# Antibody contacts on a response regulator

The target is a response regulator transcription factor from Micrococcales, possibly a single domain of it.

Target sequence: MRRGGEASRLIGVVGDPDAALAELTSRERQVLDLLAEGLSNGQIAQRLYISTKTASVHVSAILRKLGVASRTEAAVLATRQVA

The site is mostly helical and rich in basic side chains. The binder is an antibody Fv with heavy (HC) and light (LC) chains, each numbered sequentially. Residues without a chain label belong to the target.

Starting design: VH: QVQLQESGPGLVKPSQTLSLTCSFSGFSFSSSDDEIGWIRQPSGKGLEWLAHISSDGETDYNPSLKSRLTISKDTSKNQVSLKITSVTAADTAVYFCARSDDPEYGLTDWGQGTLVTVSS VL: DIQMTQSTSSLSASVGDRVTITCRASQDIENILSWYQQKPGKAVKLLIYYADYLQSGVPSRFSGSGSGTDYTLTISSLQQEDFATYFCLQTFSDVLTFGQGTKLEIK

In silico complex, binder last:
């Protein structure tokens, strides 16, 4: 299992991804689950009855909290168990 | 170094059109997340958002003022402009431009503001 | 429109005090709230974004907290340069609205 100590340039200073996932709000977790299903920000917004801009804000906050650079990396963390 | 600088007429007569220009530097205004907007503050009062424009040209306006507002950009000059038609004394305020470079961060960079007085 | 209420318009404090400033939204804004510092003749500064994240270059004595409709800005040990007016802003809606502001004055 790969730890975050020498991961990507952002993840290299971030601790365990499981701890970061636990810090997400319930709304952020809903957004993360939908982006892991492959939904765009517009589709997430429609599903959750929020604006596309609000969905974008939550996505940005999720990427920052997880220490990842992309939606693809966030989706991988959401769909896999990490030690 | 991100910088924004407002310029305007200083004094405008009632019923005229107020024109404001925000000149910016230190970023390219090219990301779809980049927005520049206008906020005003009457003396001794709170801040009121007026409008913003994204780098791709999408605009949003304060609905209470929308019929009087036009925001536009000139990317070749690194400028964003606001026009307010049919001004009254209620439009006397300090006018600020501000940038948002990411929807999460709110209004990350502000100009110093420019005073506009509407005098009958 | 979402109304933002800062119930205290003016607050007096001394250097070294712990100060709290509150902001209430008329509906859940899902932490999409930012705090600003305004001083006369100066550009407004972003302090806190997404309710509780500190903007780069802002001293660590500033912190944000809250969720839902209730949000707080805290200054843990007030400094001379912190006397200013503080505003909250919601950007949850496409129609942006500010709180009325709280002026922090020297006692």
């Amino acid at each position: 299992m790969r730890r975050g100590g020498e991961a990507s340039r952002l993840i290299g200073v971030v601790g365990d991804p499981d701890a970061a996932l636990a810090e997400l709000t319930s709304r952020e977790r809903q957004v993360l689950d939908l982006l892991a299903e492959g939904l765009s920000n517009g589709q997430i917004a429609q599903r959750l009855y929020i604006s596309t801009k609000t969905a974008s804000v939550h996505v940005s906050a999720i990427l920052r909290k997880l220490g990842v650079a992309s939606r693809t990396e966030a989706a991988v963390l959401a769909t896999r168990q990490v030690a | 170094q991100v910088q924004l600088q407002e310029s305007g007429p200083g004094l405008v007569k009632p019923s005229q059109t107020l024109s404001l220009t925000c000149s910016f530097s230190g970023f390219s205004f090219s990301s779809s997340d980049d927005e520049i907007g206008w906020i005003r503050q009457p003396s001794g009062k709170g801040l009121e958002w007026l409008a913003h424009i994204s780098s791709d040209g999408e605009t949003d306006y304060n609905p209470s003022l929308k019929s009087r507002l036009t925001i536009s950009k000139d990317t070749s000059k690194n400028q964003v402009s606001l026009k307010i038609t049919s001004v009254t004394a209620a439009d006397t305020a300090v006018y600020f431009c501000a940038r948002s470079d990411d929807p999460e961060y709110g209004l990350t960079d502000w100009g110093q503001g420019t005073l506009v007085t509407v005098s009958s | 429109d979402i109304q933002m209420t800062q119930s205290t318009s003016s607050l007096s404090a001394s250097v070294g005090d712990r100060v709290t400033i509150t902001c209430r939204a008329s509906q859940d804004i899902e932490n999409i709230l930012s705090w600003y510092q305004q001083k006369p003749g100066k550009a407004v500064k972003l302090l806190i974004y997404y309710a509780d994240y500190l903007q780069s270059g802002v001293p660590s004595r500033f912190s944000g907290s809250g969720s839902g409709t209730d949000y707080t800005l805290t200054i843990s040990s007030l400094q001379q340069e912190d006397f200013a007016t503080y505003f909250c802003l919601q950007t949850f809606s496409d129609v942006l609205t500010f709180g009325q502001g709280t002026k922090l004055e020297i006692k």

All structures and binding effects here come from computer prediction, not laboratory measurement. Each candidate is built from, and compared with, the best design so far.

## The loops facing the helices

Q: HC P103 rests on V57, while LC E30 forms a salt bridge with R27 and a hydrogen bond with H58. Could HC P103A with LC E30S tighten the predicted hold?

A: No, the predicted hold is far looser, with no reliable placement. Serine cannot form the salt bridge, though either substitution could be responsible.

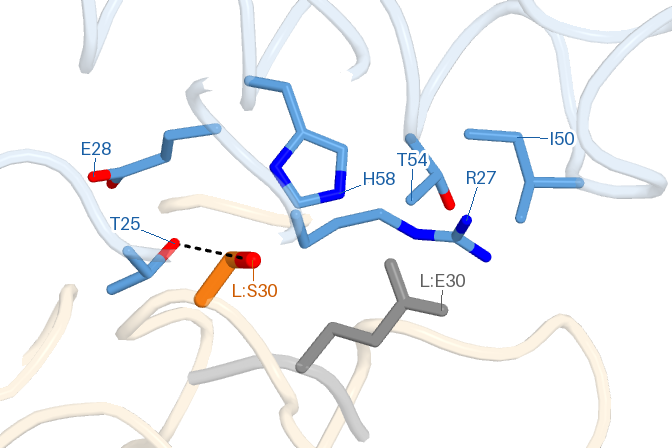
LC E30S near R27 and H58, with the old side chain gray, the new one orange and target residues blue. Dashes in these pictures mark polar contacts in a single prediction; a bond that most other predictions lack is treated as absent in the text.

Q: LC Y50 hydrogen-bonds to E28 and H58 and lies against V57 and A61. How does LC Y50V, with HC P103G at the V57 contact, alter the modelled interaction?

A: It is greatly diminished, and the binder's position becomes uncertain. Valine lacks tyrosine's reach and hydroxyl, a plausible cause.

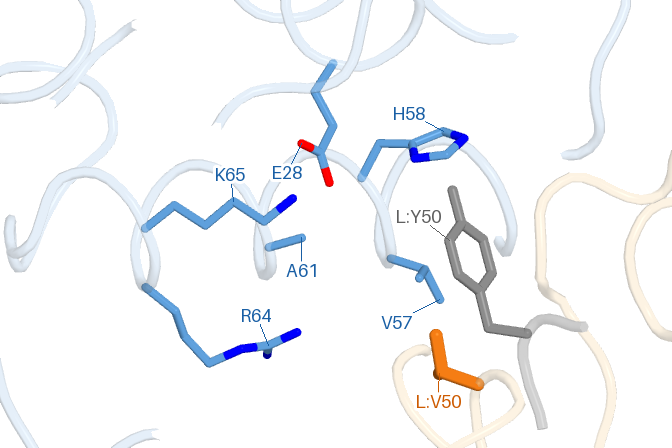
LC Y50V near E28 and H58.

Q: HC E35 pairs with K53, and LC Y50 bonds to E28 and H58. Does HC E35Y with LC Y50S strengthen or weaken the predicted complex?

A: It weakens it severely, leaving no dependable model. Losing the charge, the ring or both may be why.

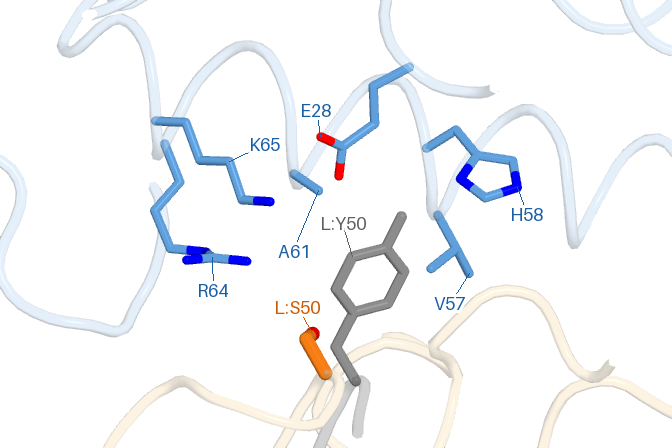
LC Y50S near E28, V57 and H58.

## The LC edge beside R64

Q: Framework residue LC Y49 grazes R64, and LC Y53 leans on R64 and K65. Could LC Y49E with LC Y53F give a tighter computed hold?

A: Yes, it is computed to be tighter, and both substitutions carry forward. LC E49 forms salt bridges with R9 and R64, while LC F53 adds A61 to its contacts. The binder shifts, separating HC E35 from K53. Complementary charge and nonpolar packing may each help.

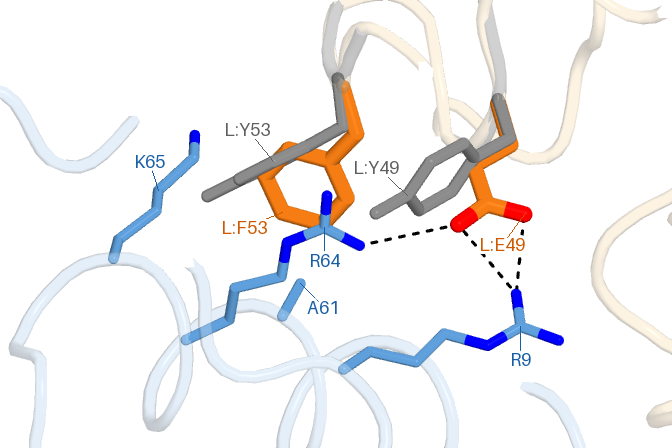
LC Y49E and LC Y53F near R9, A61, R64 and K65.

## CDR-L1 and the HC loops

Q: LC E30 now touches T54 as well as R27 and H58. How does LC E30D alter the predicted interaction?

A: It is sharply diminished, with no trustworthy placement. Aspartate keeps the charge but is one carbon shorter, so reach probably matters.

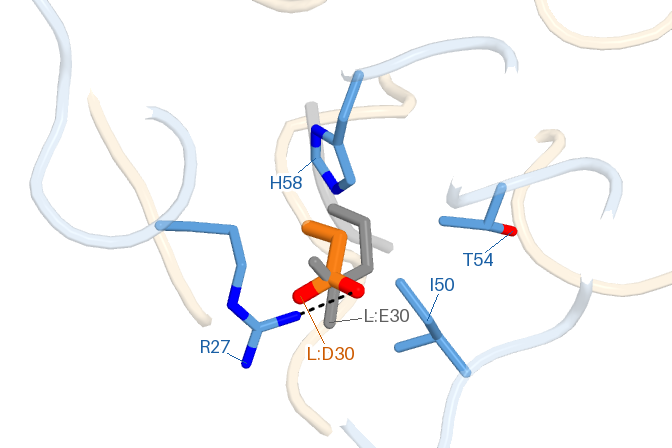
LC E30D near R27, T54 and H58.

Q: HC D33 has no consistent target contact. Does HC D33T strengthen or weaken the modelled complex?

A: It weakens it greatly, and the binding position is unresolved. Direct contacts do not explain this.

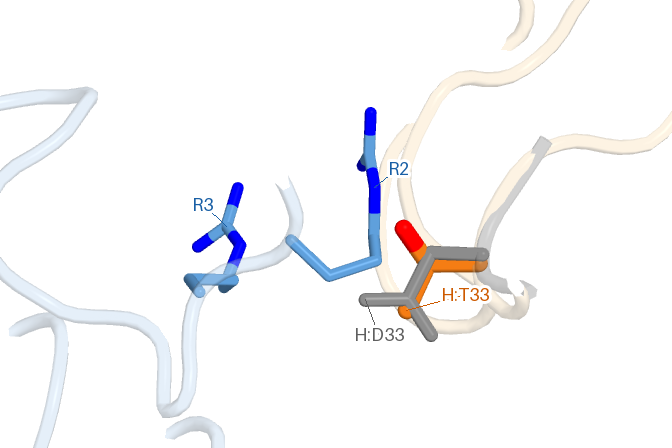
HC D33T with R2 and R3.

Q: LC E30 pairs with R27, and LC E49 with R9 and R64. Could LC E30T with LC E49S tighten the predicted hold?

A: No, the predicted hold is much looser, without a credible arrangement. Removing both acids probably suits this basic surface poorly.

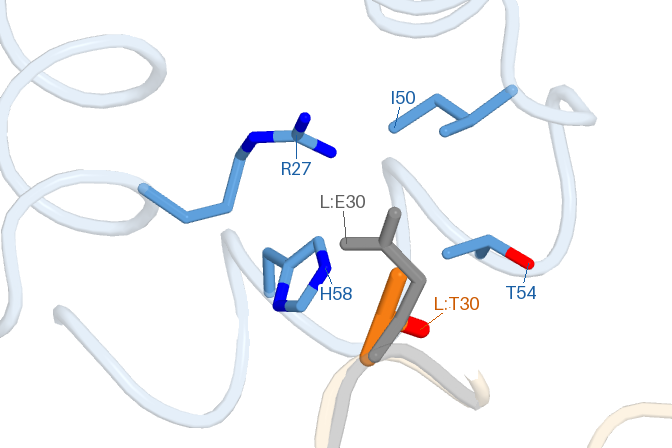
LC E30T near R27 and H58.

Q: HC E104 sits against K53 and V57. How does HC E104L alter the computed interaction?

A: It is enhanced, and the substitution is kept. In a shifted pose, leucine covers V57, S60 and A61, HC Y105 meets K53, and the LC T91 backbone bonds to K53. This patch of small, uncharged residues seems to suit a hydrocarbon better than an acid.

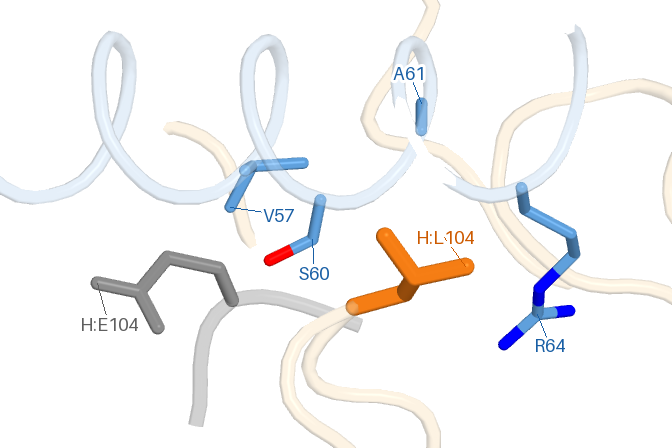
HC E104L near V57, S60, A61 and R64.

Q: LC E30 still links R27 and H58. Does LC E30K strengthen or weaken the predicted complex?

A: It weakens it drastically, and no convincing placement emerges. Lysine probably repels R27.

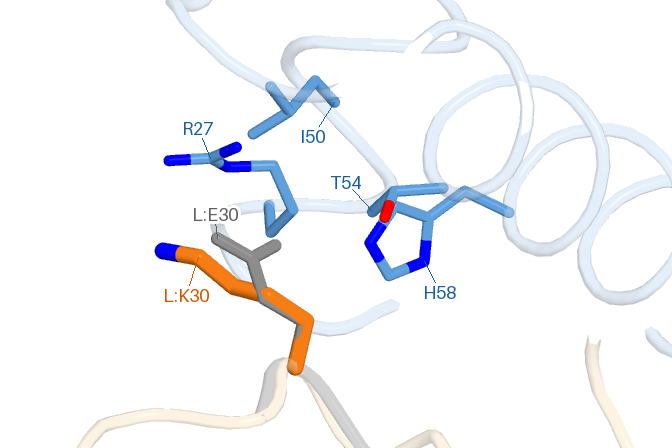
LC E30K near R27 and H58.

## Aromatic side chains and their neighbors

Q: HC D34 has no regular target partner, while LC F53 lies across A61, R64 and K65. Could HC D34V with LC F53Y tighten the modelled hold?

A: No, the modelled hold is looser. Valine finds no partner either, and tyrosine retains only R64. The hydroxyl may fit poorly, although losing the HC acid could also matter.

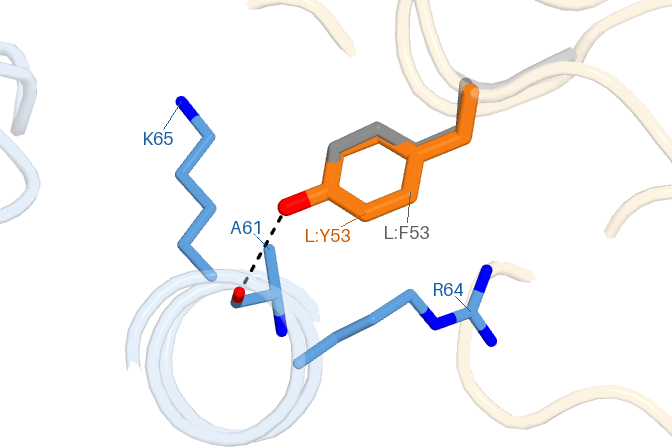
LC F53Y near A61, R64 and K65.

Q: HC Y105 nestles against K53 and V57. How does HC Y105R alter the predicted interaction?

A: It is greatly diminished. Arginine makes no lasting contact, and the backbones of LC T91 and LC S93 release K53. Repulsion from that lysine is a likely reason.

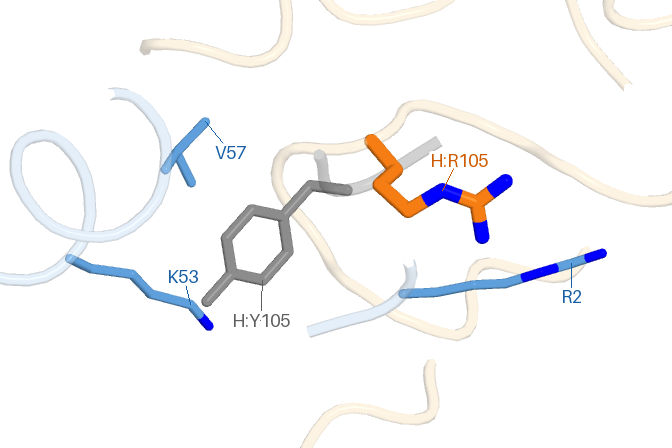
HC Y105R with R2, K53 and V57.

Q: LC F92 rests on T54. Does LC F92P strengthen or weaken the computed complex?

A: It does neither appreciably and is not kept. The binder shifts, proline touches K53, and LC E30 reaches I50, while LC S93 loses its bond to K53. These exchanges may cancel out.

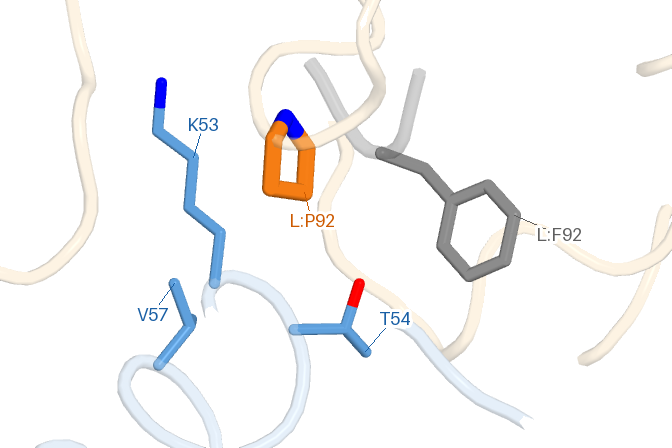
LC F92P near K53, T54 and V57.

Q: LC Y50 bonds to E28 and H58, and the LC S93 backbone to K53. Could LC Y50H with LC S93R tighten the predicted hold?

A: No, the predicted hold loosens. Histidine touches only A61, and arginine has no stable partner. The lost hydrogen bonds probably outweigh the salt bridge between HC E35 and K53 that returns as the binder moves.

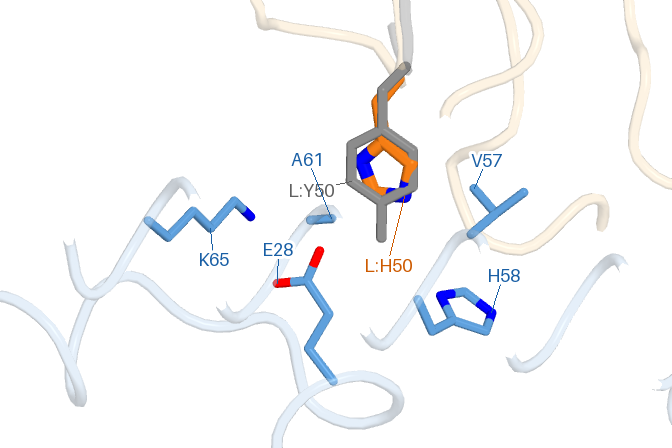
LC Y50H near E28, H58 and A61.

Q: LC Y50 combines its bonds to E28 and H58 with packing on V57, H58 and A61. How does LC Y50F alter the modelled interaction?

A: It is sharply diminished. The ring keeps its packing, but the hydrogen bonds vanish. Since only the hydroxyl is removed, those bonds appear crucial.

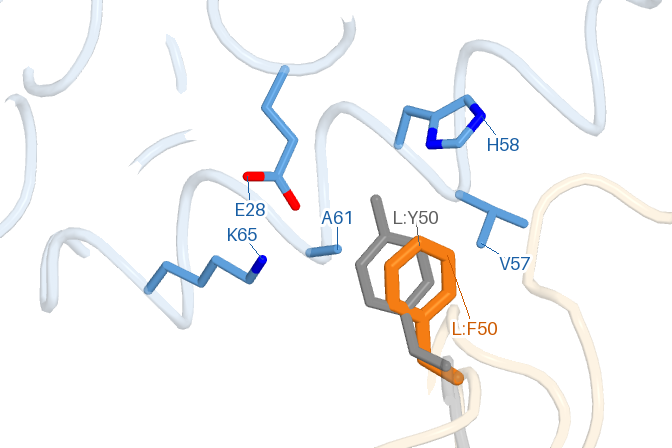
LC Y50F near E28, V57 and H58.

Q: LC F53 covers A61, R64 and K65. Does LC F53W strengthen or weaken the predicted complex?

A: It weakens it greatly. Tryptophan touches the same residues, but the binder moves, and the LC T91 and LC S93 backbone bonds to K53 break. The bulkier ring may force that movement.

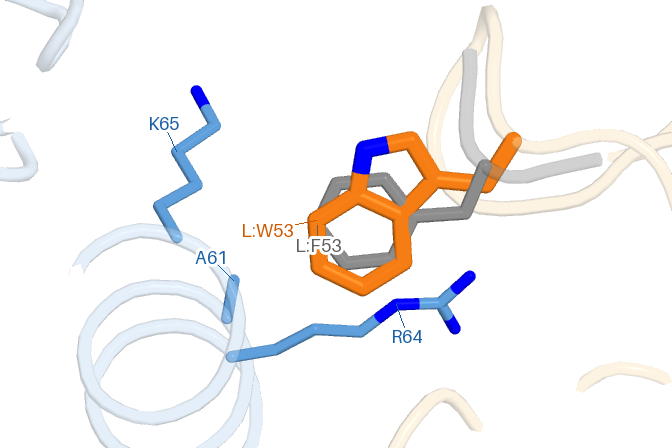
LC F53W near A61, R64 and K65.

Q: HC Y105 contacts K53 and V57, while LC E30 contacts R27, T54 and H58. Could HC Y105F with LC E30D tighten the computed hold?

A: No, the computed hold is far looser. The pose changes, and phenylalanine trades K53 for S60. Aspartate still pairs with R27 but touches H58 without hydrogen bonding. Its poor result alone makes it the likelier cause.

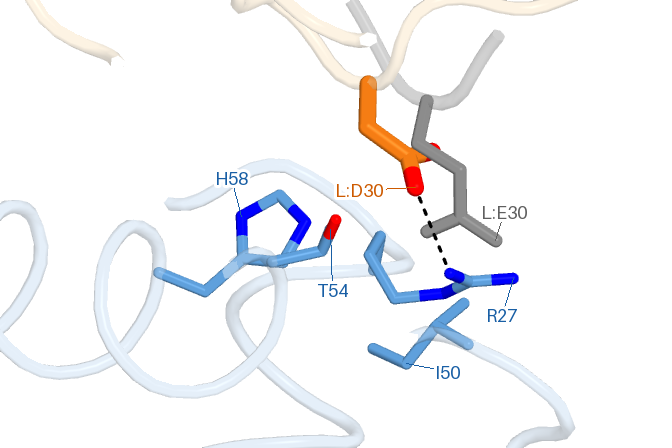
LC E30D near R27, T54 and H58.

Q: LC F53 spans A61, R64 and K65. How does LC F53I alter the predicted interaction?

A: It leaves it essentially unaltered, so phenylalanine stays. Isoleucine keeps those contacts, and after a shift LC D52 pairs with K65, while the LC F92 contact with T54 is lost. An aromatic ring seems optional here.

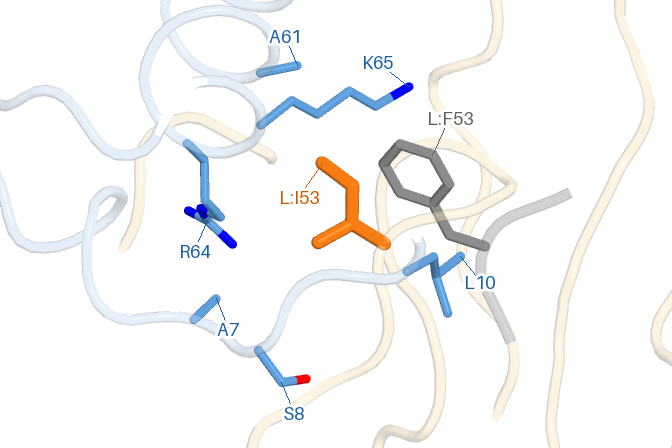
LC F53I near A61, R64 and K65.

Q: HC P103 now rests on S60, and LC F92 on T54. Does HC P103G with LC F92Y strengthen or weaken the modelled complex?

A: It strengthens it, and both substitutions are kept. The glycine backbone hydrogen-bonds to S60, and the tyrosine backbone to T54. The binder resettles, restoring the salt bridge between HC E35 and K53. Glycine's flexibility may help, and its earlier poor showing may reflect the accompanying LC Y50V, but neither substitution is tested alone.

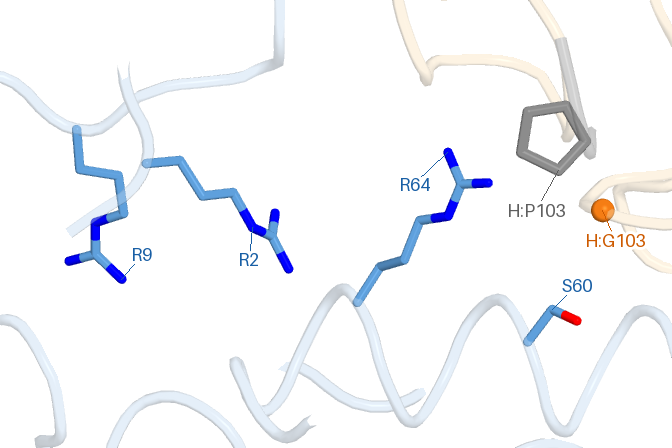
HC P103G with R9, S60 and R64.

## The whole interface

The best design overall carries HC P103G, HC E104L, LC Y49E, LC Y53F and LC F92Y. It is predicted to bind far better than the start, with a confidently modelled interface.

Final design: VH: QVQLQESGPGLVKPSQTLSLTCSFSGFSFSSSDDEIGWIRQPSGKGLEWLAHISSDGETDYNPSLKSRLTISKDTSKNQVSLKITSVTAADTAVYFCARSDDGLYGLTDWGQGTLVTVSS VL: DIQMTQSTSSLSASVGDRVTITCRASQDIENILSWYQQKPGKAVKLLIEYADFLQSGVPSRFSGSGSGTDYTLTISSLQQEDFATYFCLQTYSDVLTFGQGTKLEIK

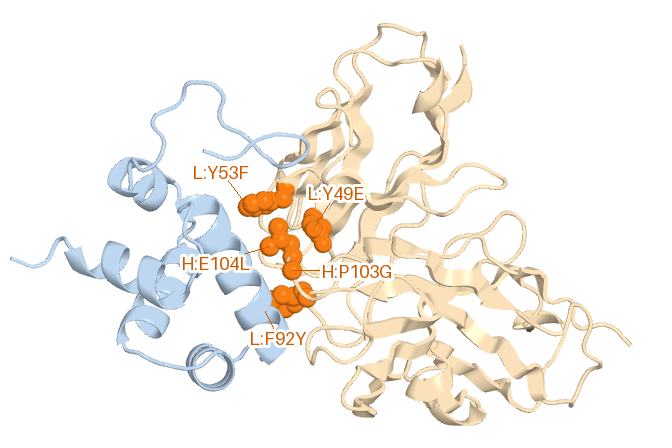
The final complex, with the target pale blue, the binder pale orange and substituted side chains as orange spheres.

The predictions favor glutamate at LC 30, long enough to engage both R27 and H58, and tyrosine at LC 50, whose hydroxyl serves E28 and H58. They favor leucine at HC 104 over S60, A61 and R64, and a moderately sized nonpolar side chain, phenylalanine or isoleucine, at LC 53 against R64 and K65.

HC E35 and HC Y105 engage K53, LC I32 covers T54, V57 and H58, and HC G103 and LC Y92 supply backbone bonds. LC E49 is retained, though its salt bridges are not among the final contacts.

The predictions disfavor positive charges at LC 30 or HC 105, shortening LC E30, removing the LC Y50 hydroxyl and placing tryptophan at LC 53. They also favor keeping HC D33, despite its lack of a consistent contact.